Engineer: The target is an Asp23/Gls24 family envelope stress response protein from a Clostridiales bacterium.

Target sequence: MKLITKRGAIYITDEVIASICGYAALSCFGVKGMARKSLKDGIICLPKGHFPKGVKIRVENNRIDIELHVVIEHGVNMRTVGQSIMSEVRYTVESVTGVKVNRVDVYIDAVTVSHVN

Starting nanobody, numbered sequentially: QVQLQQSGGGLVQAGGSLRLSCAASGRTSGILEMGWFRQAPGKEREFVGGIPVITGRTTYADSVRGRFTISRDDAKATVYLQMNSLKPEDTAVYYCATQYYPGGTWGGSAEIIWGQGTQVTVSS

Analyst: Every structure and binding outcome here comes from computation rather than experiment.

Engineer: True or false: with E33D, the nanobody binds less well than the starting design.

Analyst: True, predicted binding is far weaker. E33 in CDR1 rests against target F29, whereas the aspartate variant has no reliable docking position. The charge is unchanged, so the lost methylene probably matters for reaching that ring.

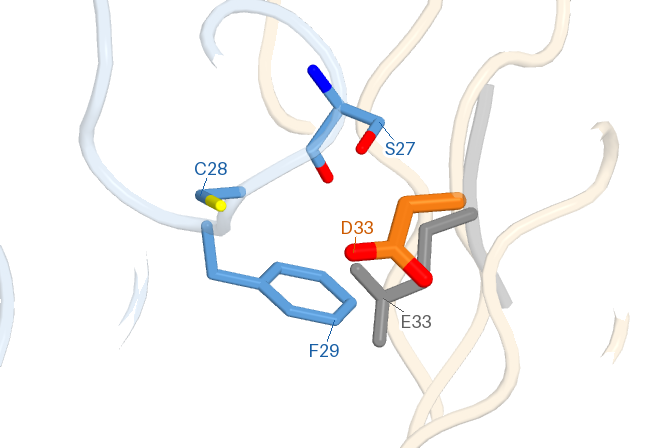
E33D overlaid on the earlier pose near target S27, C28 and F29, with the old side chain gray, the new orange and the target blue. These views use one predicted model apiece and draw its polar contacts as dashes; some don't hold up in repeat predictions, and the text doesn't count them.

Engineer: After I54L and Y101L, does binding go down?

Analyst: No, it is predicted to rise sharply. In CDR2, I54 only grazes target Y23, while leucine, branching farther from the backbone, settles against it. In CDR3, Y101 leans on target L26 and K48, but L101 finds no lasting partner, and binder A110 loses its packing against target L26 and K32. The Y23 fit may help, though neither substitution is isolated. This variant becomes the incumbent.

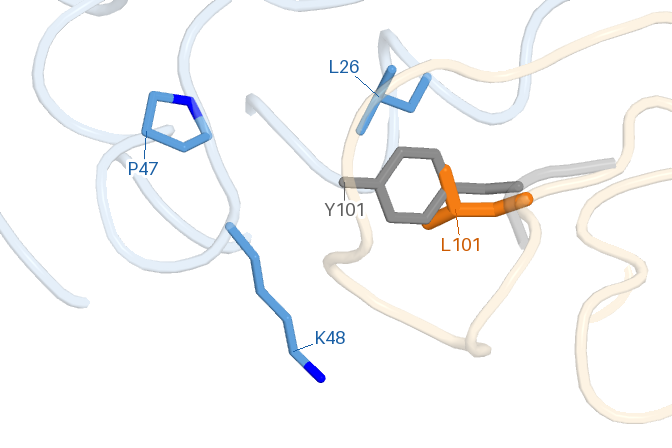
Y101L beside target L26, P47 and K48.

Engineer: With L54E, T55N and Q99I, would you call it a stronger or weaker binder?

Analyst: Much weaker in the prediction, with no trustworthy pose. In the incumbent, L54 meets target Y23, T55 hydrogen-bonds to target E88, and Q99 in CDR3 bonds to the target backbone at L26, C28 and V31. Isoleucine's side chain cannot make those bonds, and glutamate puts charge on a hydrophobic contact. Either could hurt.

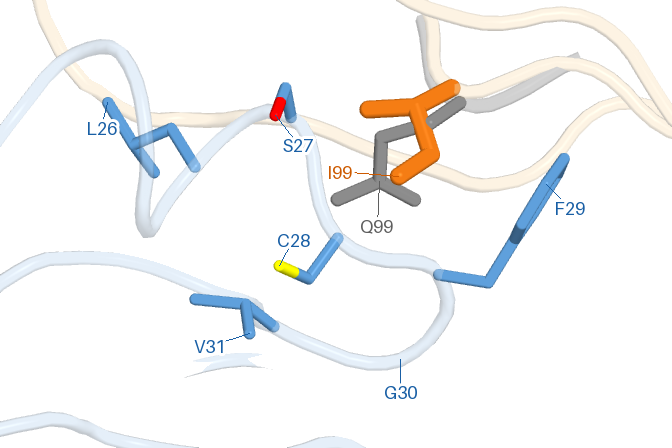
Q99I overlaid on the earlier pose beside target L26 through V31.

Engineer: Do M34Y, T105W and E111W compromise binding relative to the incumbent?

Analyst: Yes, severely, according to the model, which cannot place the variant with confidence. M34 in CDR1 and T105 and E111 in CDR3 only brush target F29, K48 and K32, respectively. Large aromatics may crowd the interface or distort the loops, but such faint contacts don't identify a cause.

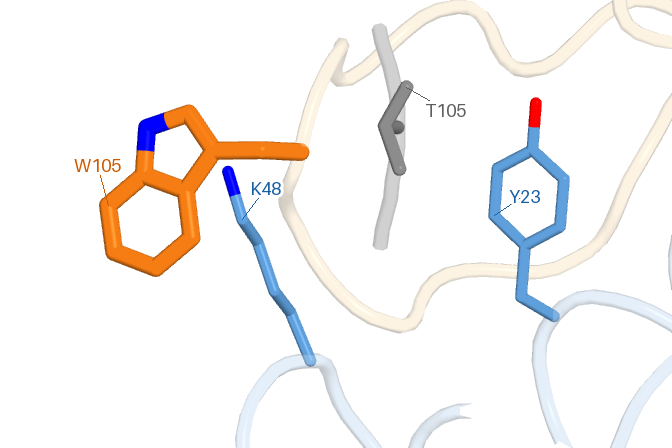
T105W overlaid on the earlier pose near target Y23 and K48.

Engineer: Assess whether T55S is likely to gain or lose affinity.

Analyst: It is predicted to gain. Serine keeps the hydrogen bond to target E88 and the contact with Y91. It gives up target T92, which binder L54 now touches. Dropping the methyl plausibly lets CDR2 settle against this helix while preserving the useful hydroxyl. T55S is carried forward.

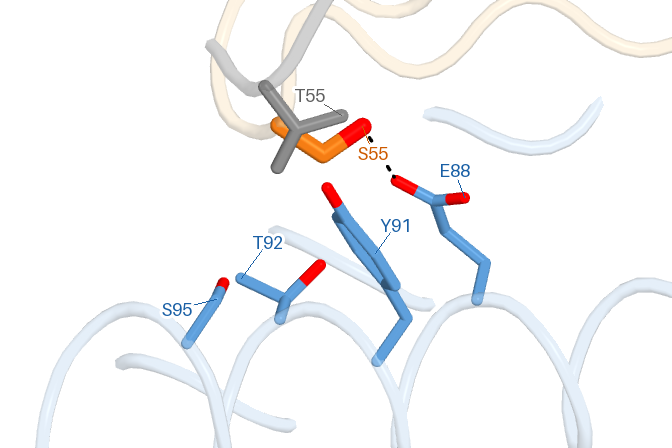
T55S among target E88, Y91, T92 and S95.

Engineer: True or false: with L32F and L54F, it no longer binds as well as the incumbent.

Analyst: True, computed binding drops steeply and the pose becomes uncertain. L32 in CDR1 lies against target L26 and S27, and L54 against T92. Both substitutions stay hydrophobic, so a rigid ring may be too bulky at one or both helical sites.

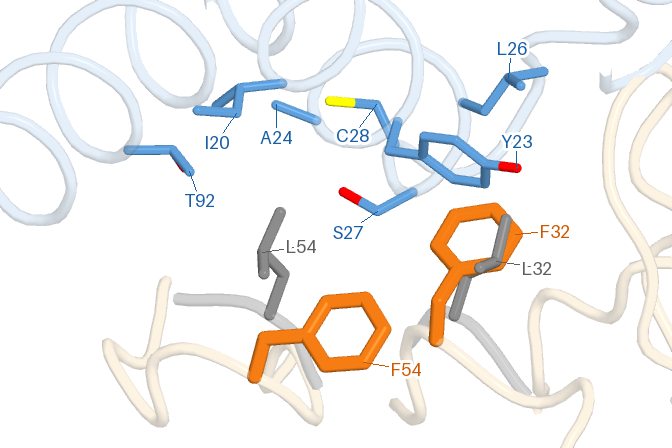
L32F and L54F overlaid on the earlier pose near target Y23, L26, S27 and T92.

Engineer: Does binding fall after E33N, L54I and A110E?

Analyst: Yes, a long way in the prediction, and no dependable complex emerges. At stake are E33 against target F29, L54 against T92, and the hydrogen bonds from A110's backbone in CDR3 to target K32. Asparagine is short like the earlier aspartate, which makes it a suspect, but the other substitutions could contribute.

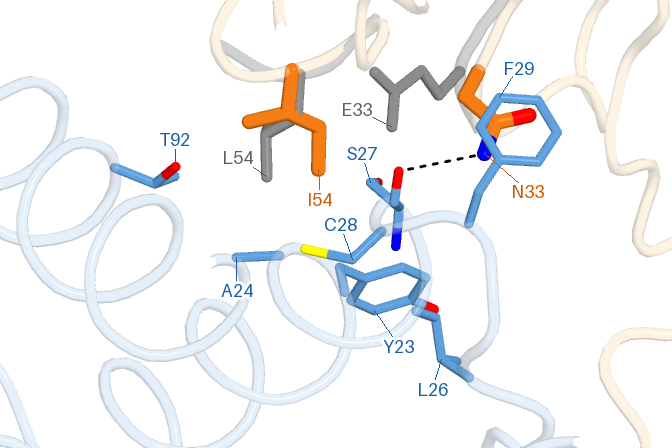
E33N and L54I near target Y23, S27, F29 and T92.

Engineer: Would L32Q, R57L and G107D make it stronger or weaker?

Analyst: Far weaker, as modelled. R57 in CDR2 hydrogen-bonds to target S87, forms a salt bridge with E88 and lies against Y91; leucine keeps only the last. Q32 retains target S27 but loses L26. D107 in CDR3 gains a salt bridge to target K53, where glycine merely skimmed P47 and K48, but that apparently cannot offset the losses.

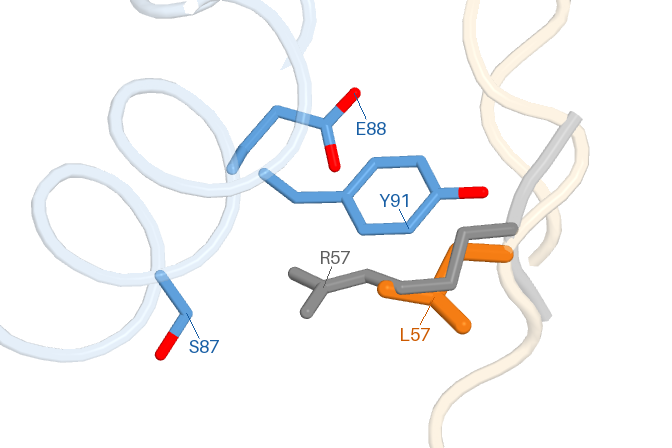
R57L beside target S87, E88 and Y91.

Engineer: Do E33R and G108P compromise binding?

Analyst: Yes, predicted binding falls. R33 keeps target F29, adds packing and a hydrogen bond to the backbone at S27, and forms a salt bridge with E88. P108 in CDR3 brushes fewer target residues than glycine, losing K48 and F51 among others. The contacts don't explain the decline, though proline may strain the loop.

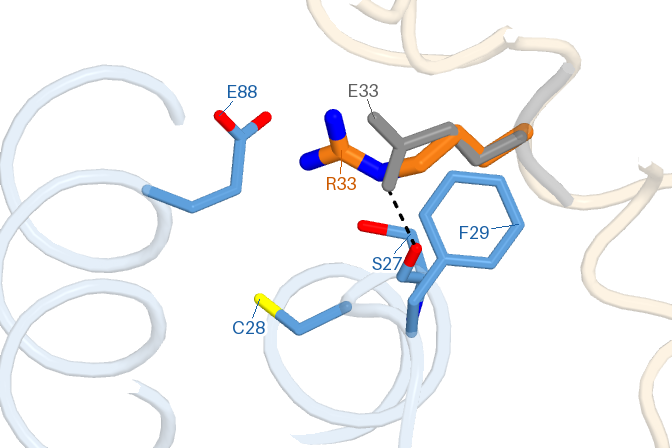
E33R near target S27, F29 and E88.

Engineer: Is Q99N likely to gain or lose affinity?

Analyst: It is expected to lose heavily, with no convincing pose. Q99 bonds to the target backbone at L26, C28 and V31 and nestles against S27, C28 and F29. Asparagine offers the same amide on a shorter arm, so reach appears essential.

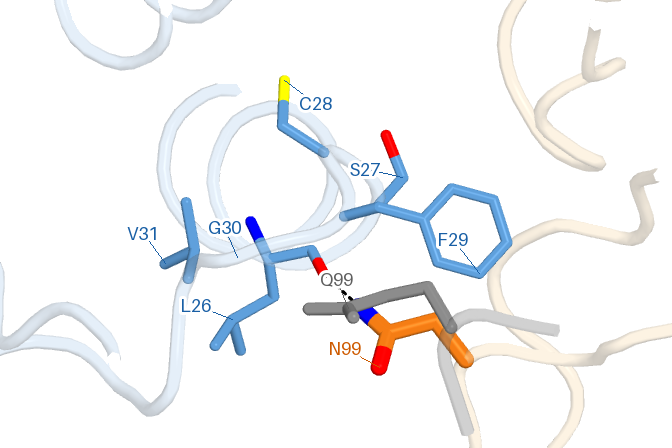
Q99N beside target L26 through V31.

Engineer: True or false: L32S, G103E and G108S leave it binding less well than the incumbent.

Analyst: True, much less well by prediction. S32 hydrogen-bonds to target S27's backbone but abandons L26. In CDR3, both glycines lightly touch target K48, and neither replacement holds a contact. New contacts appear, including framework F37 and F47 with target V76 and T80, but L54 loses target T92 and R57 its bridge to E88. The binder seems to shift, at a net cost.

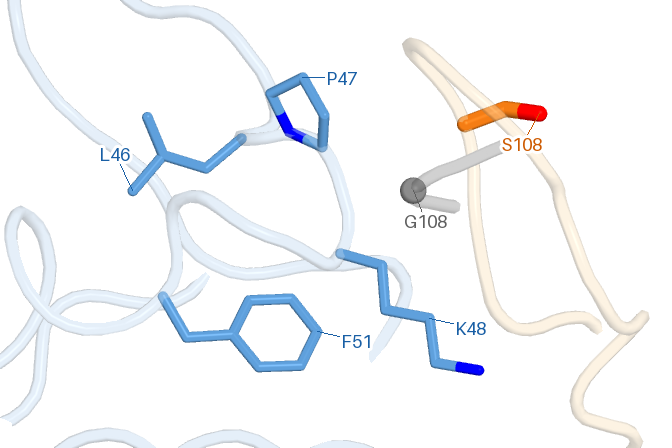
G108S near target L46, P47, K48 and F51.

Engineer: After A97I and Q99F, does binding go down?

Analyst: Yes, the computed drop is large and the docking unreliable. A97, at the base of CDR3, touches target F29, so isoleucine may crowd that ring. Phenylalanine also removes Q99's amide bonds to the target backbone, which could suffice on its own.

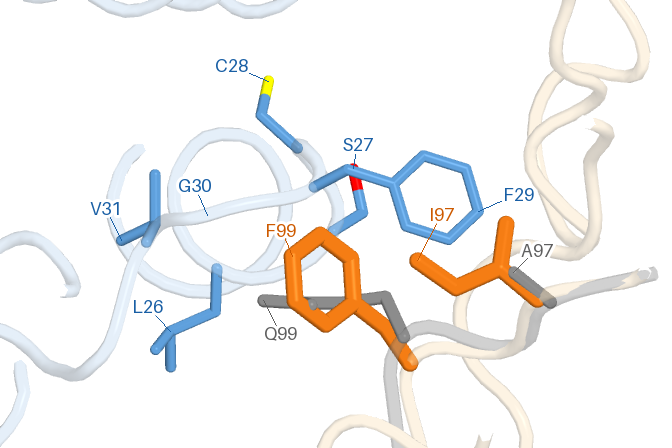
A97I and Q99F overlaid on the earlier pose beside target L26 through V31.

Engineer: Stronger or weaker with E33I, P102E and S109G?

Analyst: Stronger, the model predicts. I33 contacts target S27 as well as F29, and a hydrocarbon should suit that ring. In CDR3, E102 loses proline's faint touch on target K48, while G109 skims K32 and C45 as serine did. Binder P52 now meets target S27, and L32 trades packing there for a backbone hydrogen bond. Q99 adds a bond to target G30's backbone but loses packing against S27 and C28. Credit can't be divided, and all three substitutions enter the incumbent.

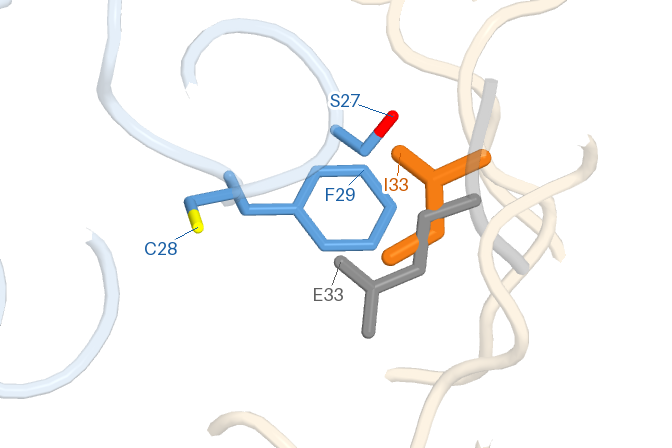
E33I beside target S27, C28 and F29.

Engineer: Do S55H and W106F compromise binding?

Analyst: Yes, it is predicted to weaken. H55 keeps serine's contacts with target E88 and Y91 and adds a hydrogen bond to T92. F106 in CDR3 keeps tryptophan's contacts with target L46, P47 and H50, adding R36 and I44. Binder P52 loses target E88, perhaps displaced by histidine's bulk, but the contacts leave the result largely unexplained.

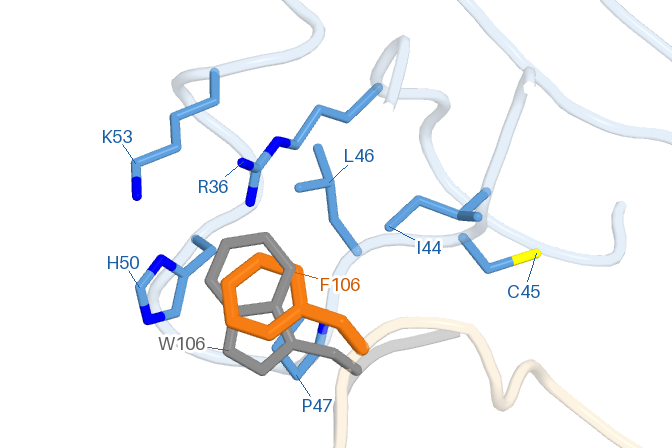
W106F among target R36, I44, L46, P47 and H50.

Engineer: Should L32M gain or lose affinity?

Analyst: Neither; predicted affinity roughly holds. Like leucine, methionine lies against target Y23 and L26, with a backbone hydrogen bond to S27. A flexible hydrophobe of similar size seems to serve equally. The incumbent keeps leucine.

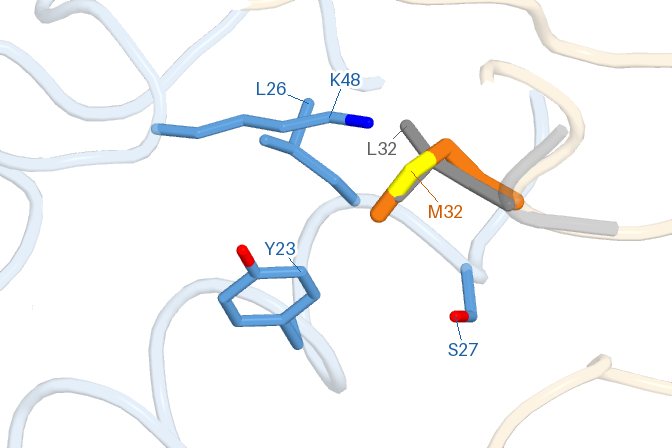
L32M near target Y23, L26 and S27.

Engineer: Which design comes out best?

Analyst: The one carrying E33I, I54L, T55S, Y101L, P102E and S109G. It has a confidently modelled interface and is predicted to bind far better than the start.

Its sequence: QVQLQQSGGGLVQAGGSLRLSCAASGRTSGILIMGWFRQAPGKEREFVGGIPVLSGRTTYADSVRGRFTISRDDAKATVYLQMNSLKPEDTAVYYCATQYLEGGTWGGGAEIIWGQGTQVTVSS

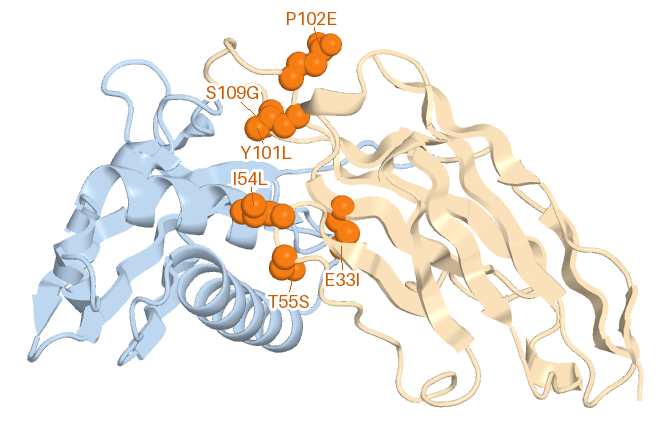
The final complex, target pale blue and binder pale orange, with side chains that differ from the start as orange spheres.

Engineer: What does this target want from a binder?

Analyst: The predictions favor enclosing target F29 with nonpolar side chains: binder I33, F37, F47, A97 and I112. Beside it, the target backbone wants the long amide of binder Q99. Binder position 32 suits leucine or methionine against target Y23 and L26.

Along the target helix from S87 to T92, they favor binder L54, a small hydroxyl at 55, and R57 paired with target E88. In CDR3, W106 covers target L46, P47 and H50, L101 ends up against K48 and F51, and the backbones of G107 and A110 bond to C45 and K32.

They argue most clearly against shortening Q99 or putting aspartate at binder position 33. Aromatics at 32 or 54, polar residues at 32, and replacing R57 or G108 also look unfavorable, though only in combinations. Extra contacts alone don't ensure better predicted binding.